Student: What is the target, and where does the binder sit?

Tutor: It is SdhE, an FAD assembly factor from Rhodobacterales. The site is a largely helical surface, with hydrophobic side chains among polar and charged ones.

Student: The target sequence is: MKQSSSKEPRDIREKRLRMRSMRRGTKEMDIILEGFVAMSLSNFDNGTLDEYEALLDENDQDLYQWISGQTDIPSQHTKVINLIKTYLHHKRG

The starting binder, a nanobody, is: EVQLVESGGGLVQTGDSLRLSCAASGSISSSYVMAWFRQAPGKQRELVARVDSDGETEYADFAKVRFTISRDTAKQTVYLQMSSLRPEDTAVYYCAVLDGLEFYWGQGTQVTVSS

Predicted starting complex, target first:
């Protein structure tokens, strides 16, 4: 019996996270996250990918409030939410 | 530090073709994504197409048949060839670069397709 590595291959993980990003339940968040992952996901190191996966466990109302600046970003999500904000809200540096 | 200069937009008729260009100035690492997005009035900005530093491409469904993204790596330039344009393609088209984890956006170029 071969016990292969339990590590998920990177390409499979990316596909899974893209699907989770596009199936949020609100049209606005689906569009936002679809574009963000098309640009960004392949460039994440594994630590950033872990942080993004943790962000996807949050509900859409909280995500929207953090991205729009209505509430403070929890410290564990600061890096990834700021990446999303840069993607969305800064047309030029 | 990266600056993006788009060109190639304009007013065209249904069925016409346009080629958009975007030149990136400044230093870009070996790990980048270049892309075109578009935004019509009252709508969210949406991906049109992207290409990464390995040359891998991805297209939005509406663009797969009619649009082609390409790049010139020596010139740090990305192109969008748009064919069979329709009025619903009317939008501001934005060039975007992700260099590592830093996003850069151009000012946009207007494409208007008349019926």
């Amino acid at each position: 019996m071969k016990q292969s590595s339990s590590k998920e291959p990177r390409d499979i993980r990316e596909k899974r996270l893209r699907m989770r990003s596009m199936r949020r339940g609100t049209k606005e968040m689906d569009i936002i996250l679809e574009g963000f992952v098309a640009m960004s996901l392949s460039n994440f190191d594994n630590g950033t990918l872990d942080e993004y996966e943790a962000l996807l466990d949050e509900n859409d109302q909280d995500l929207y409030q953090w991205i729009s600046g209505q509430t403070d970003i929890p410290s564990q999500h600061t890096k990834v939410i700021n990446l999303i904000k840069t993607y969305l809200h800064h047309k030029r540096g | 530090e990266v600056q993006l200069v788009e060109s190639g937009g304009g007013l065209v008729q249904t069925g016409d073709s346009l080629r958009l260009s975007c030149a990136a100035s400044g230093s870009i690492s070996s790990s980048y994504v270049m892309a075109w997005f578009r935004q019509a009035p009252g709508k969210q900005r949406e991906l049109v197409a992207r290409v990464d530093s390995d040359g891998e491409t991805e297209y939005a469904d509406f663009a797969k048949v009619r649009f082609t993204i390409s790049r010139d790596t020596a010139k740090q330039t990305v192109y969008l060839q748009m064919s069979s344009l329709r009025p619903e393609d009317t939008a501001v088209y934005y060039c975007a670069v992700l260099d590592g984890l830093e996003f850069y956006w151009g000012q946009g170029t207007q494409v208007t397709v008349s019926s």

How do they meet?

Tutor: With each chain numbered sequentially, the nanobody's three CDR loops and neighboring framework lie against the target's stretch from E28 to F44, reaching R18 and the region around Y87 too. All structures and effects here are computed predictions, judged at the interface, rather than measurements. We compare each mutant with the reference, the best design so far.

Student: What happens with V33R in CDR1 and F103H in CDR3?

Tutor: The mutant ranks far lower, so the starting design remains the reference. Binder V33 rests against target M39, while F103 touches target F36, M39, T86 and Y87. With the edits, no reliable complex is predicted. Putting charged and polar groups against this mostly hydrophobic patch is probably costly, but the pair cannot tell us which edit matters more.

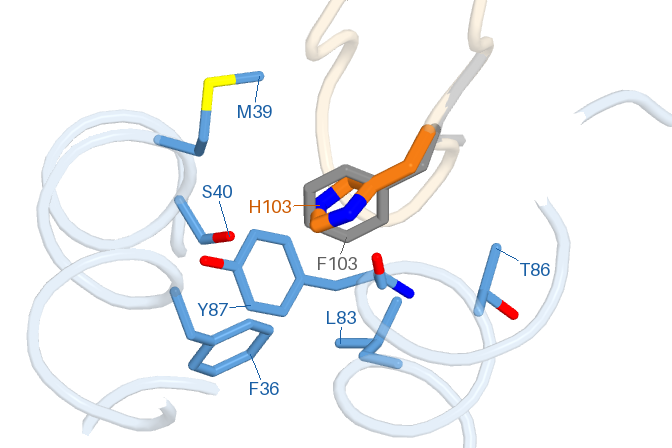
F103H is overlaid on the reference pose near target F36, M39, T86 and Y87, with the old side chain gray, the new one orange and target residues blue. Dashes in these pictures mark polar contacts in a single prediction; a bond that most other predictions lack is treated as absent in the text.

Student: What about Y32Q in CDR1?

Tutor: It is superior by the score and becomes the reference. The tyrosine only grazes target N43, and the glutamine makes no consistent contact with the target. The ring appears dispensable, but the contacts do not explain the gain.

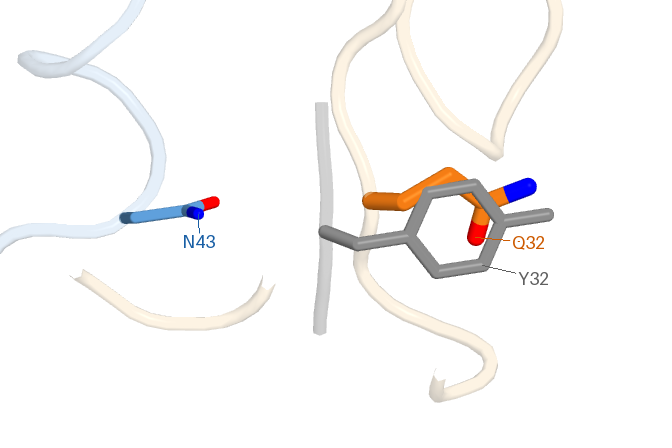
Y32Q is shown with target N43.

Student: And I28L in CDR1 with L98N in CDR3?

Tutor: The pair is predicted to improve binding, and both edits carry forward. Binder position 28 has no lasting target contact either way. L98 lies against target M39 and S40, whereas asparagine keeps the M39 contact and hydrogen-bonds to that residue's backbone. Binder Q44 also gains a bond to the backbone of target E28, while binder A35 loses touch with M39 and binder G100 loses its bond to target N43. The new bond at 98 is a plausible benefit, though neither edit is isolated.

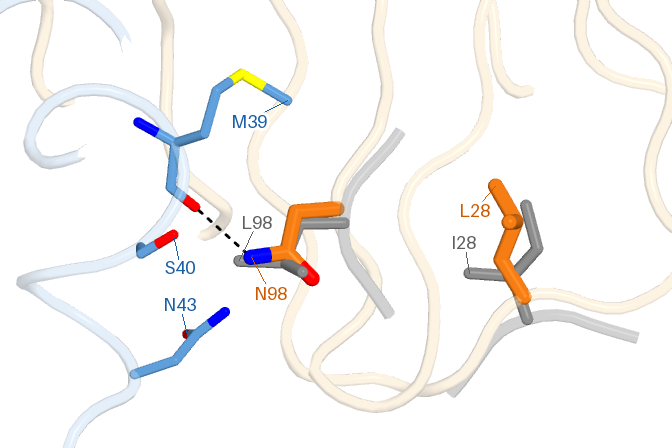
L98N and I28L are shown with target M39, S40 and N43.

Student: How does R50Q in CDR2 fare?

Tutor: It is strongly disfavored by the calculation and is dropped. Binder R50 touches target A38 and hydrogen-bonds to its backbone, despite lying near the like charge of target R18. Glutamine would remove that repulsion, yet it yields no dependable binding arrangement. The longer, positively charged side chain seems to offer more than the repulsion costs.

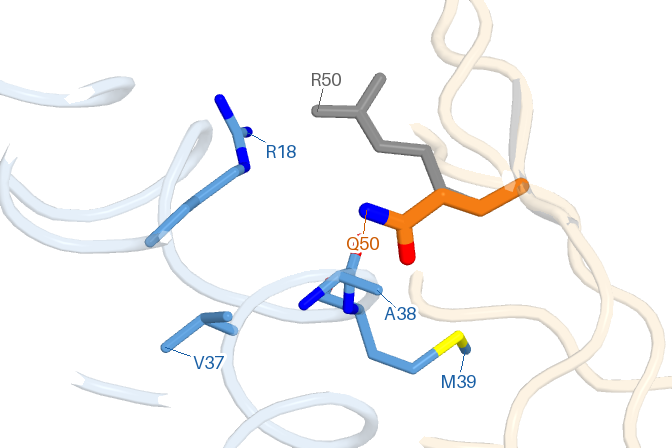
R50Q is overlaid on the reference pose near target R18, A38 and M39.

Student: What does N98S do in CDR3?

Tutor: It scores above the reference and takes its place. Like asparagine, serine touches target M39 and hydrogen-bonds to its backbone. Meanwhile, binder A35 regains contact with M39, and the backbone of binder G100 bonds to target N43 again. The smaller side chain may supply the same hydrogen bond while letting its neighbors settle closer.

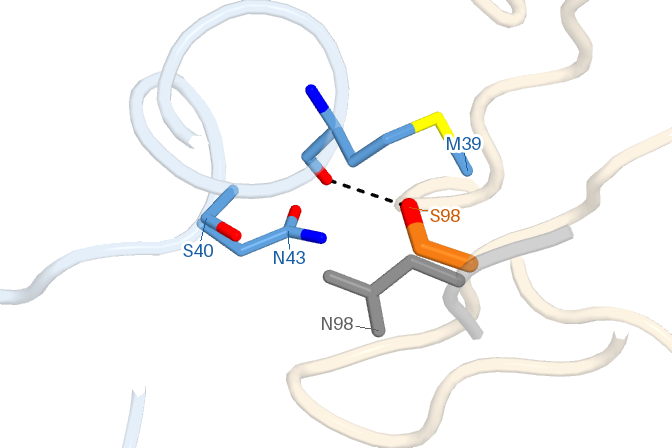
N98S is shown with target M39, S40 and N43.

Student: And S31T in CDR1?

Tutor: It ranks about level, so the reference keeps serine. Both residues hydrogen-bond to target N43 through their own backbone, which probably explains why an extra methyl group matters little.

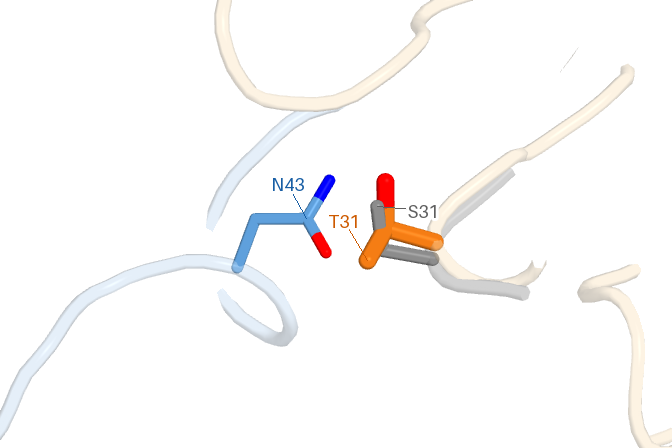
S31T is shown with target N43.

Student: What about V33W in CDR1?

Tutor: This edit is predicted to impair binding severely, and valine stays. The compact valine sits against target M39, but with tryptophan the prediction cannot place the nanobody convincingly. Both are hydrophobic, so the likely problem is too little room for the large double ring.

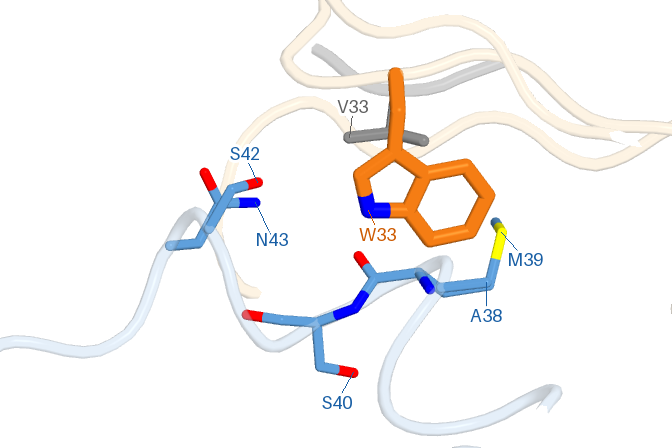
V33W is overlaid on the reference pose near target A38, M39 and N43.

Student: How do S98I and L101S do together in CDR3?

Tutor: They are far inferior by the score, and neither is kept. In the reference, S98 bonds to the backbone of target M39, and L101 lies against target S40, F44 and L83. The mutant has no trustworthy pose. Isoleucine cannot make serine's side-chain hydrogen bond, and serine offers little of leucine's hydrophobic surface, so either edit or both could be responsible.

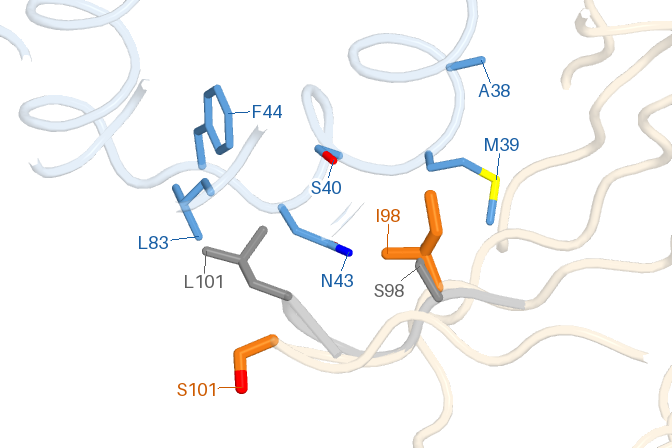
L101S and S98I are overlaid on the reference pose near target M39, S40, F44 and L83.

Student: What happens with E58L in CDR2?

Tutor: The score is essentially unchanged, and the reference stands. Binder E58 forms a salt bridge with target R18 in the starting design, but in this reference it simply rests against it, as leucine does. Elsewhere, binder L101 gains contact with target N43 while binder G100 loses its bond there. The negative charge appears unnecessary.

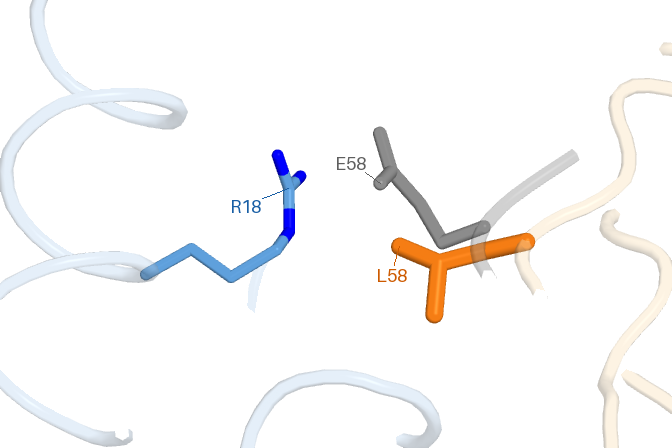
E58L is shown with target R18.

Student: And G100Y in CDR3?

Tutor: The calculation neither favors nor disfavors it, so glycine stays. Glycine's backbone hydrogen bond to target N43 gives way to a glancing touch from tyrosine, and binder L101 picks up contact with N43. The position seems to have room for a ring, but little for that ring to grip.

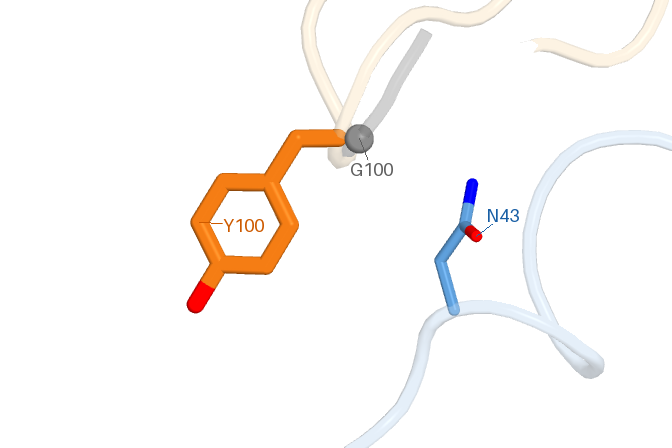
G100Y is shown with target N43.

Student: What about V33I in CDR1 with S98L in CDR3?

Tutor: This mutant scores far below the reference and is set aside. Both original residues touch target M39, with serine also bonding to its backbone, and no credible complex emerges once they are replaced. Leucine at 98 does fit alongside V33 in the starting design, so enlarging both neighbors may crowd M39. The effect of V33I alone remains unknown.

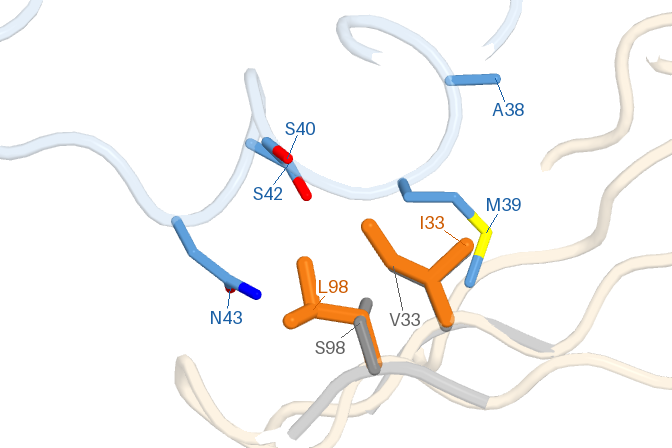
V33I and S98L are overlaid on the reference pose near target M39, S40 and N43.

Student: How does R50K in CDR2 fare with L101F in CDR3?

Tutor: The pair ranks about even with the reference, which stays. Lysine still touches target A38, without arginine's backbone bond or close approach to target R18. Phenylalanine keeps leucine's contacts with target F44 and L83 and trades S40 for N43. Binder S98 loses its hydrogen bond, but the backbones of binder D99 and G100 find new ones, to target N43 and S40 respectively. Set beside R50Q, this suggests that length or positive charge matters more at 50 than the bond to A38, although L101F could be compensating.

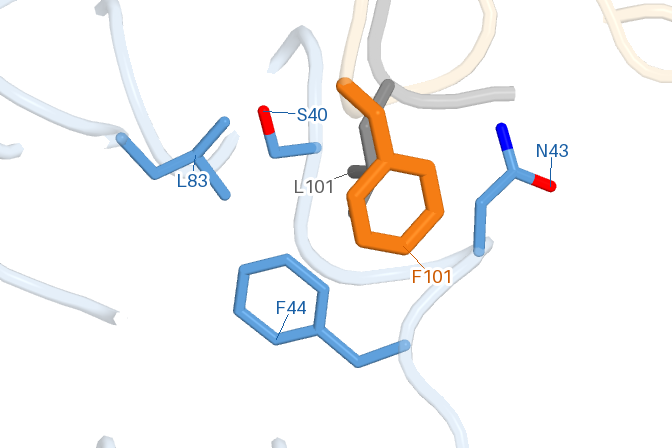
L101F is shown with target S40, N43, F44 and L83.

Student: And S31H in CDR1 with L101I in CDR3?

Tutor: Predicted binding is about the same, so neither carries forward. Histidine preserves the backbone bond to target N43. Isoleucine only brushes target L83 and T86, where leucine sits against S40, F44 and L83. Binder V33 and S98 lose their contact and hydrogen bond, respectively, with target M39, and binder D99 replaces G100 in bonding to N43. These contacts do not readily explain why the score holds.

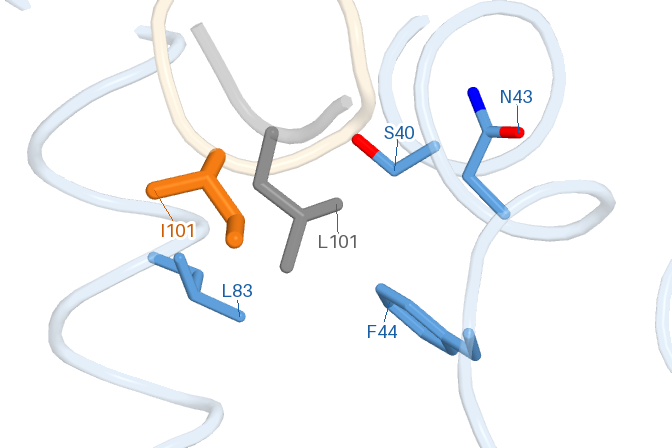
L101I is shown with target S40, N43, F44 and L83.

Student: What does F103D do in CDR3?

Tutor: It ranks much lower, and phenylalanine is retained. In this reference the ring nestles against target M39, S40, T86 and Y87, whereas aspartate only skims M39 and S40. The nanobody shifts, separating binder V33 and A35 from M39 and breaking the bond between binder S31 and target N43. This single edit suggests that the ring anchors the wider interface, a job a short, charged side chain does poorly.

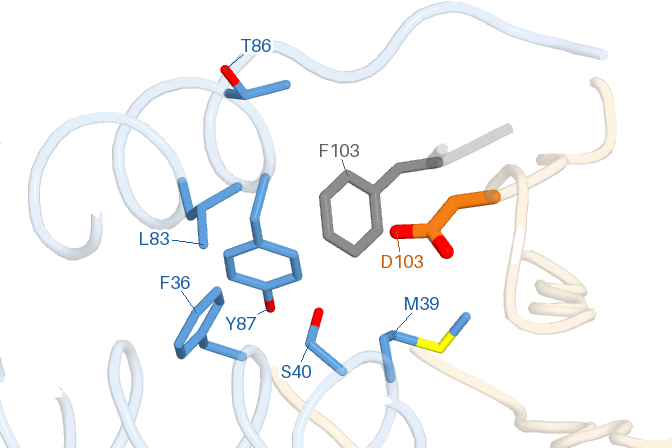
F103D is shown with target M39, S40, T86 and Y87.

Student: What about A96L in CDR3?

Tutor: The calculation disfavors it heavily, so alanine remains. Its methyl group touches target M39, and leucine leaves the complex without a reliable predicted arrangement. As with V33W, added bulk beside M39 probably prevents a close fit.

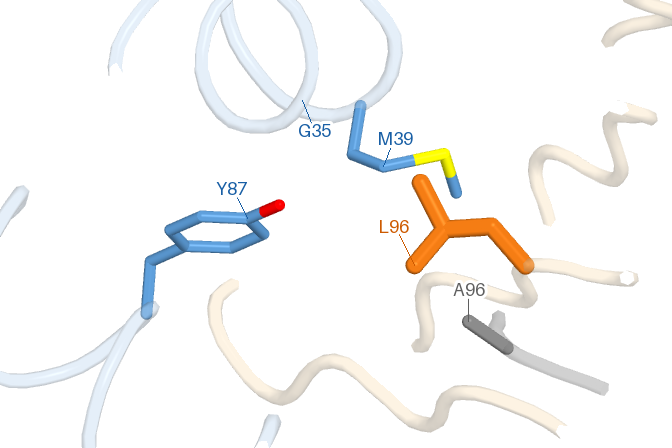
A96L is overlaid on the reference pose near target G35, M39 and Y87.

Student: And E58D in CDR2 with F103D in CDR3?

Tutor: The combination is greatly inferior by the score and is not adopted. Binder E58 touches target R18 and F103 meets the patch around target M39 and Y87, but the mutant cannot be placed with confidence. F103D is very costly by itself, so we learn little about shortening the side chain at 58.

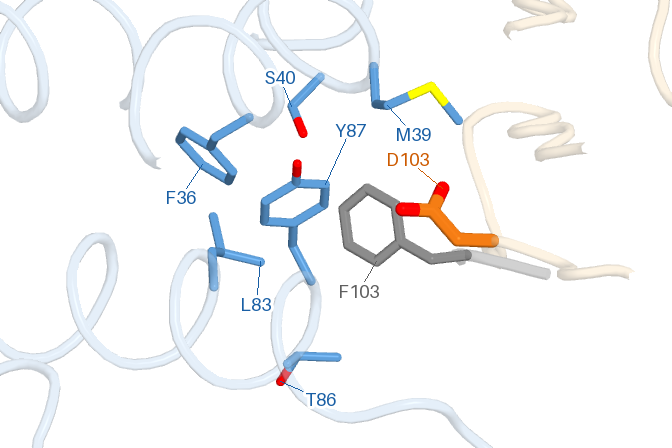
F103D is overlaid on the reference pose near target M39, S40, T86 and Y87.

Student: How about Y59A in CDR2 with F103E in CDR3?

Tutor: It scores well below the reference, a large drop, and both edits are discarded. Binder Y59 has no persistent target contact, while F103 meets target M39, S40, T86 and Y87. No convincing pose results. Another acid in place of the ring is the likelier cause, though losing Y59 could also disturb the nanobody itself.

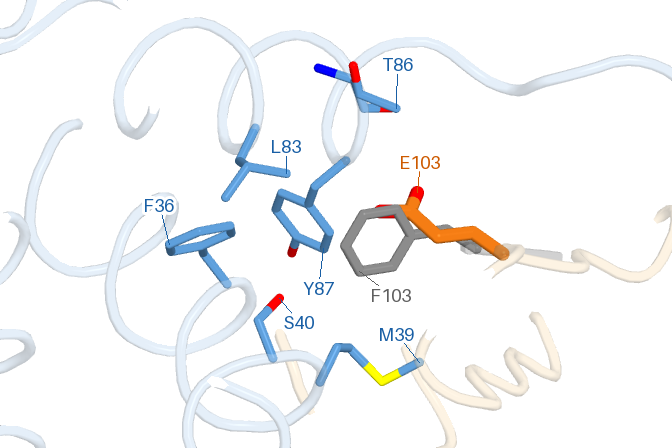
F103E is overlaid on the reference pose near target M39, S40, T86 and Y87.

Student: Which design is best overall?

Tutor: The reference established by N98S. It differs from the start by I28L, Y32Q and L98S, ranks far higher, and has a confidently predicted interface. Its sequence is: EVQLVESGGGLVQTGDSLRLSCAASGSLSSSQVMAWFRQAPGKQRELVARVDSDGETEYADFAKVRFTISRDTAKQTVYLQMSSLRPEDTAVYYCAVSDGLEFYWGQGTQVTVSS

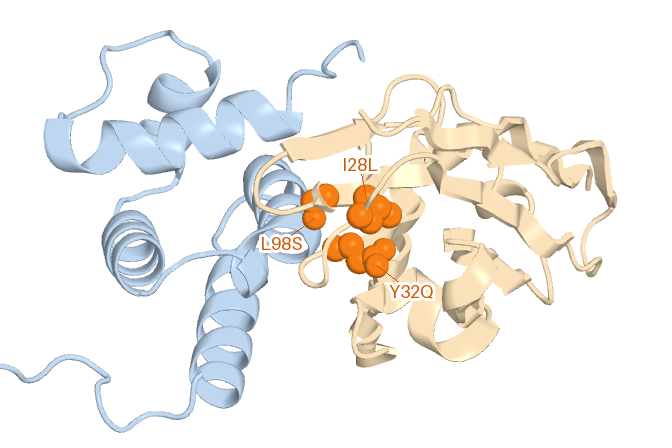
The whole final complex shows the target in pale blue, the binder in pale orange and the side chains that differ from the start as orange spheres.

Student: So what does this target want from a binder?

Tutor: The predictions favor a snug fit around target M39. That means compact hydrophobic side chains at binder V33 and A96, a small hydrogen-bonding serine at 98, and phenylalanine at 103 spanning target M39 and Y87. Binder A35, F37 and W105 add contacts in this region, though no mutant tests them.

Around that center, the predictions favor a long, positive side chain at binder 50 beside target A38, and accept leucine, phenylalanine or isoleucine at 101 near target L83, the alternatives appearing only in paired edits. Glutamine is preferred to tyrosine at binder 32, while 31, 58 and 100 tolerate the replacements tried. The things to avoid are extra bulk around target M39, glutamine at binder 50, and an acidic side chain in place of the ring at binder 103.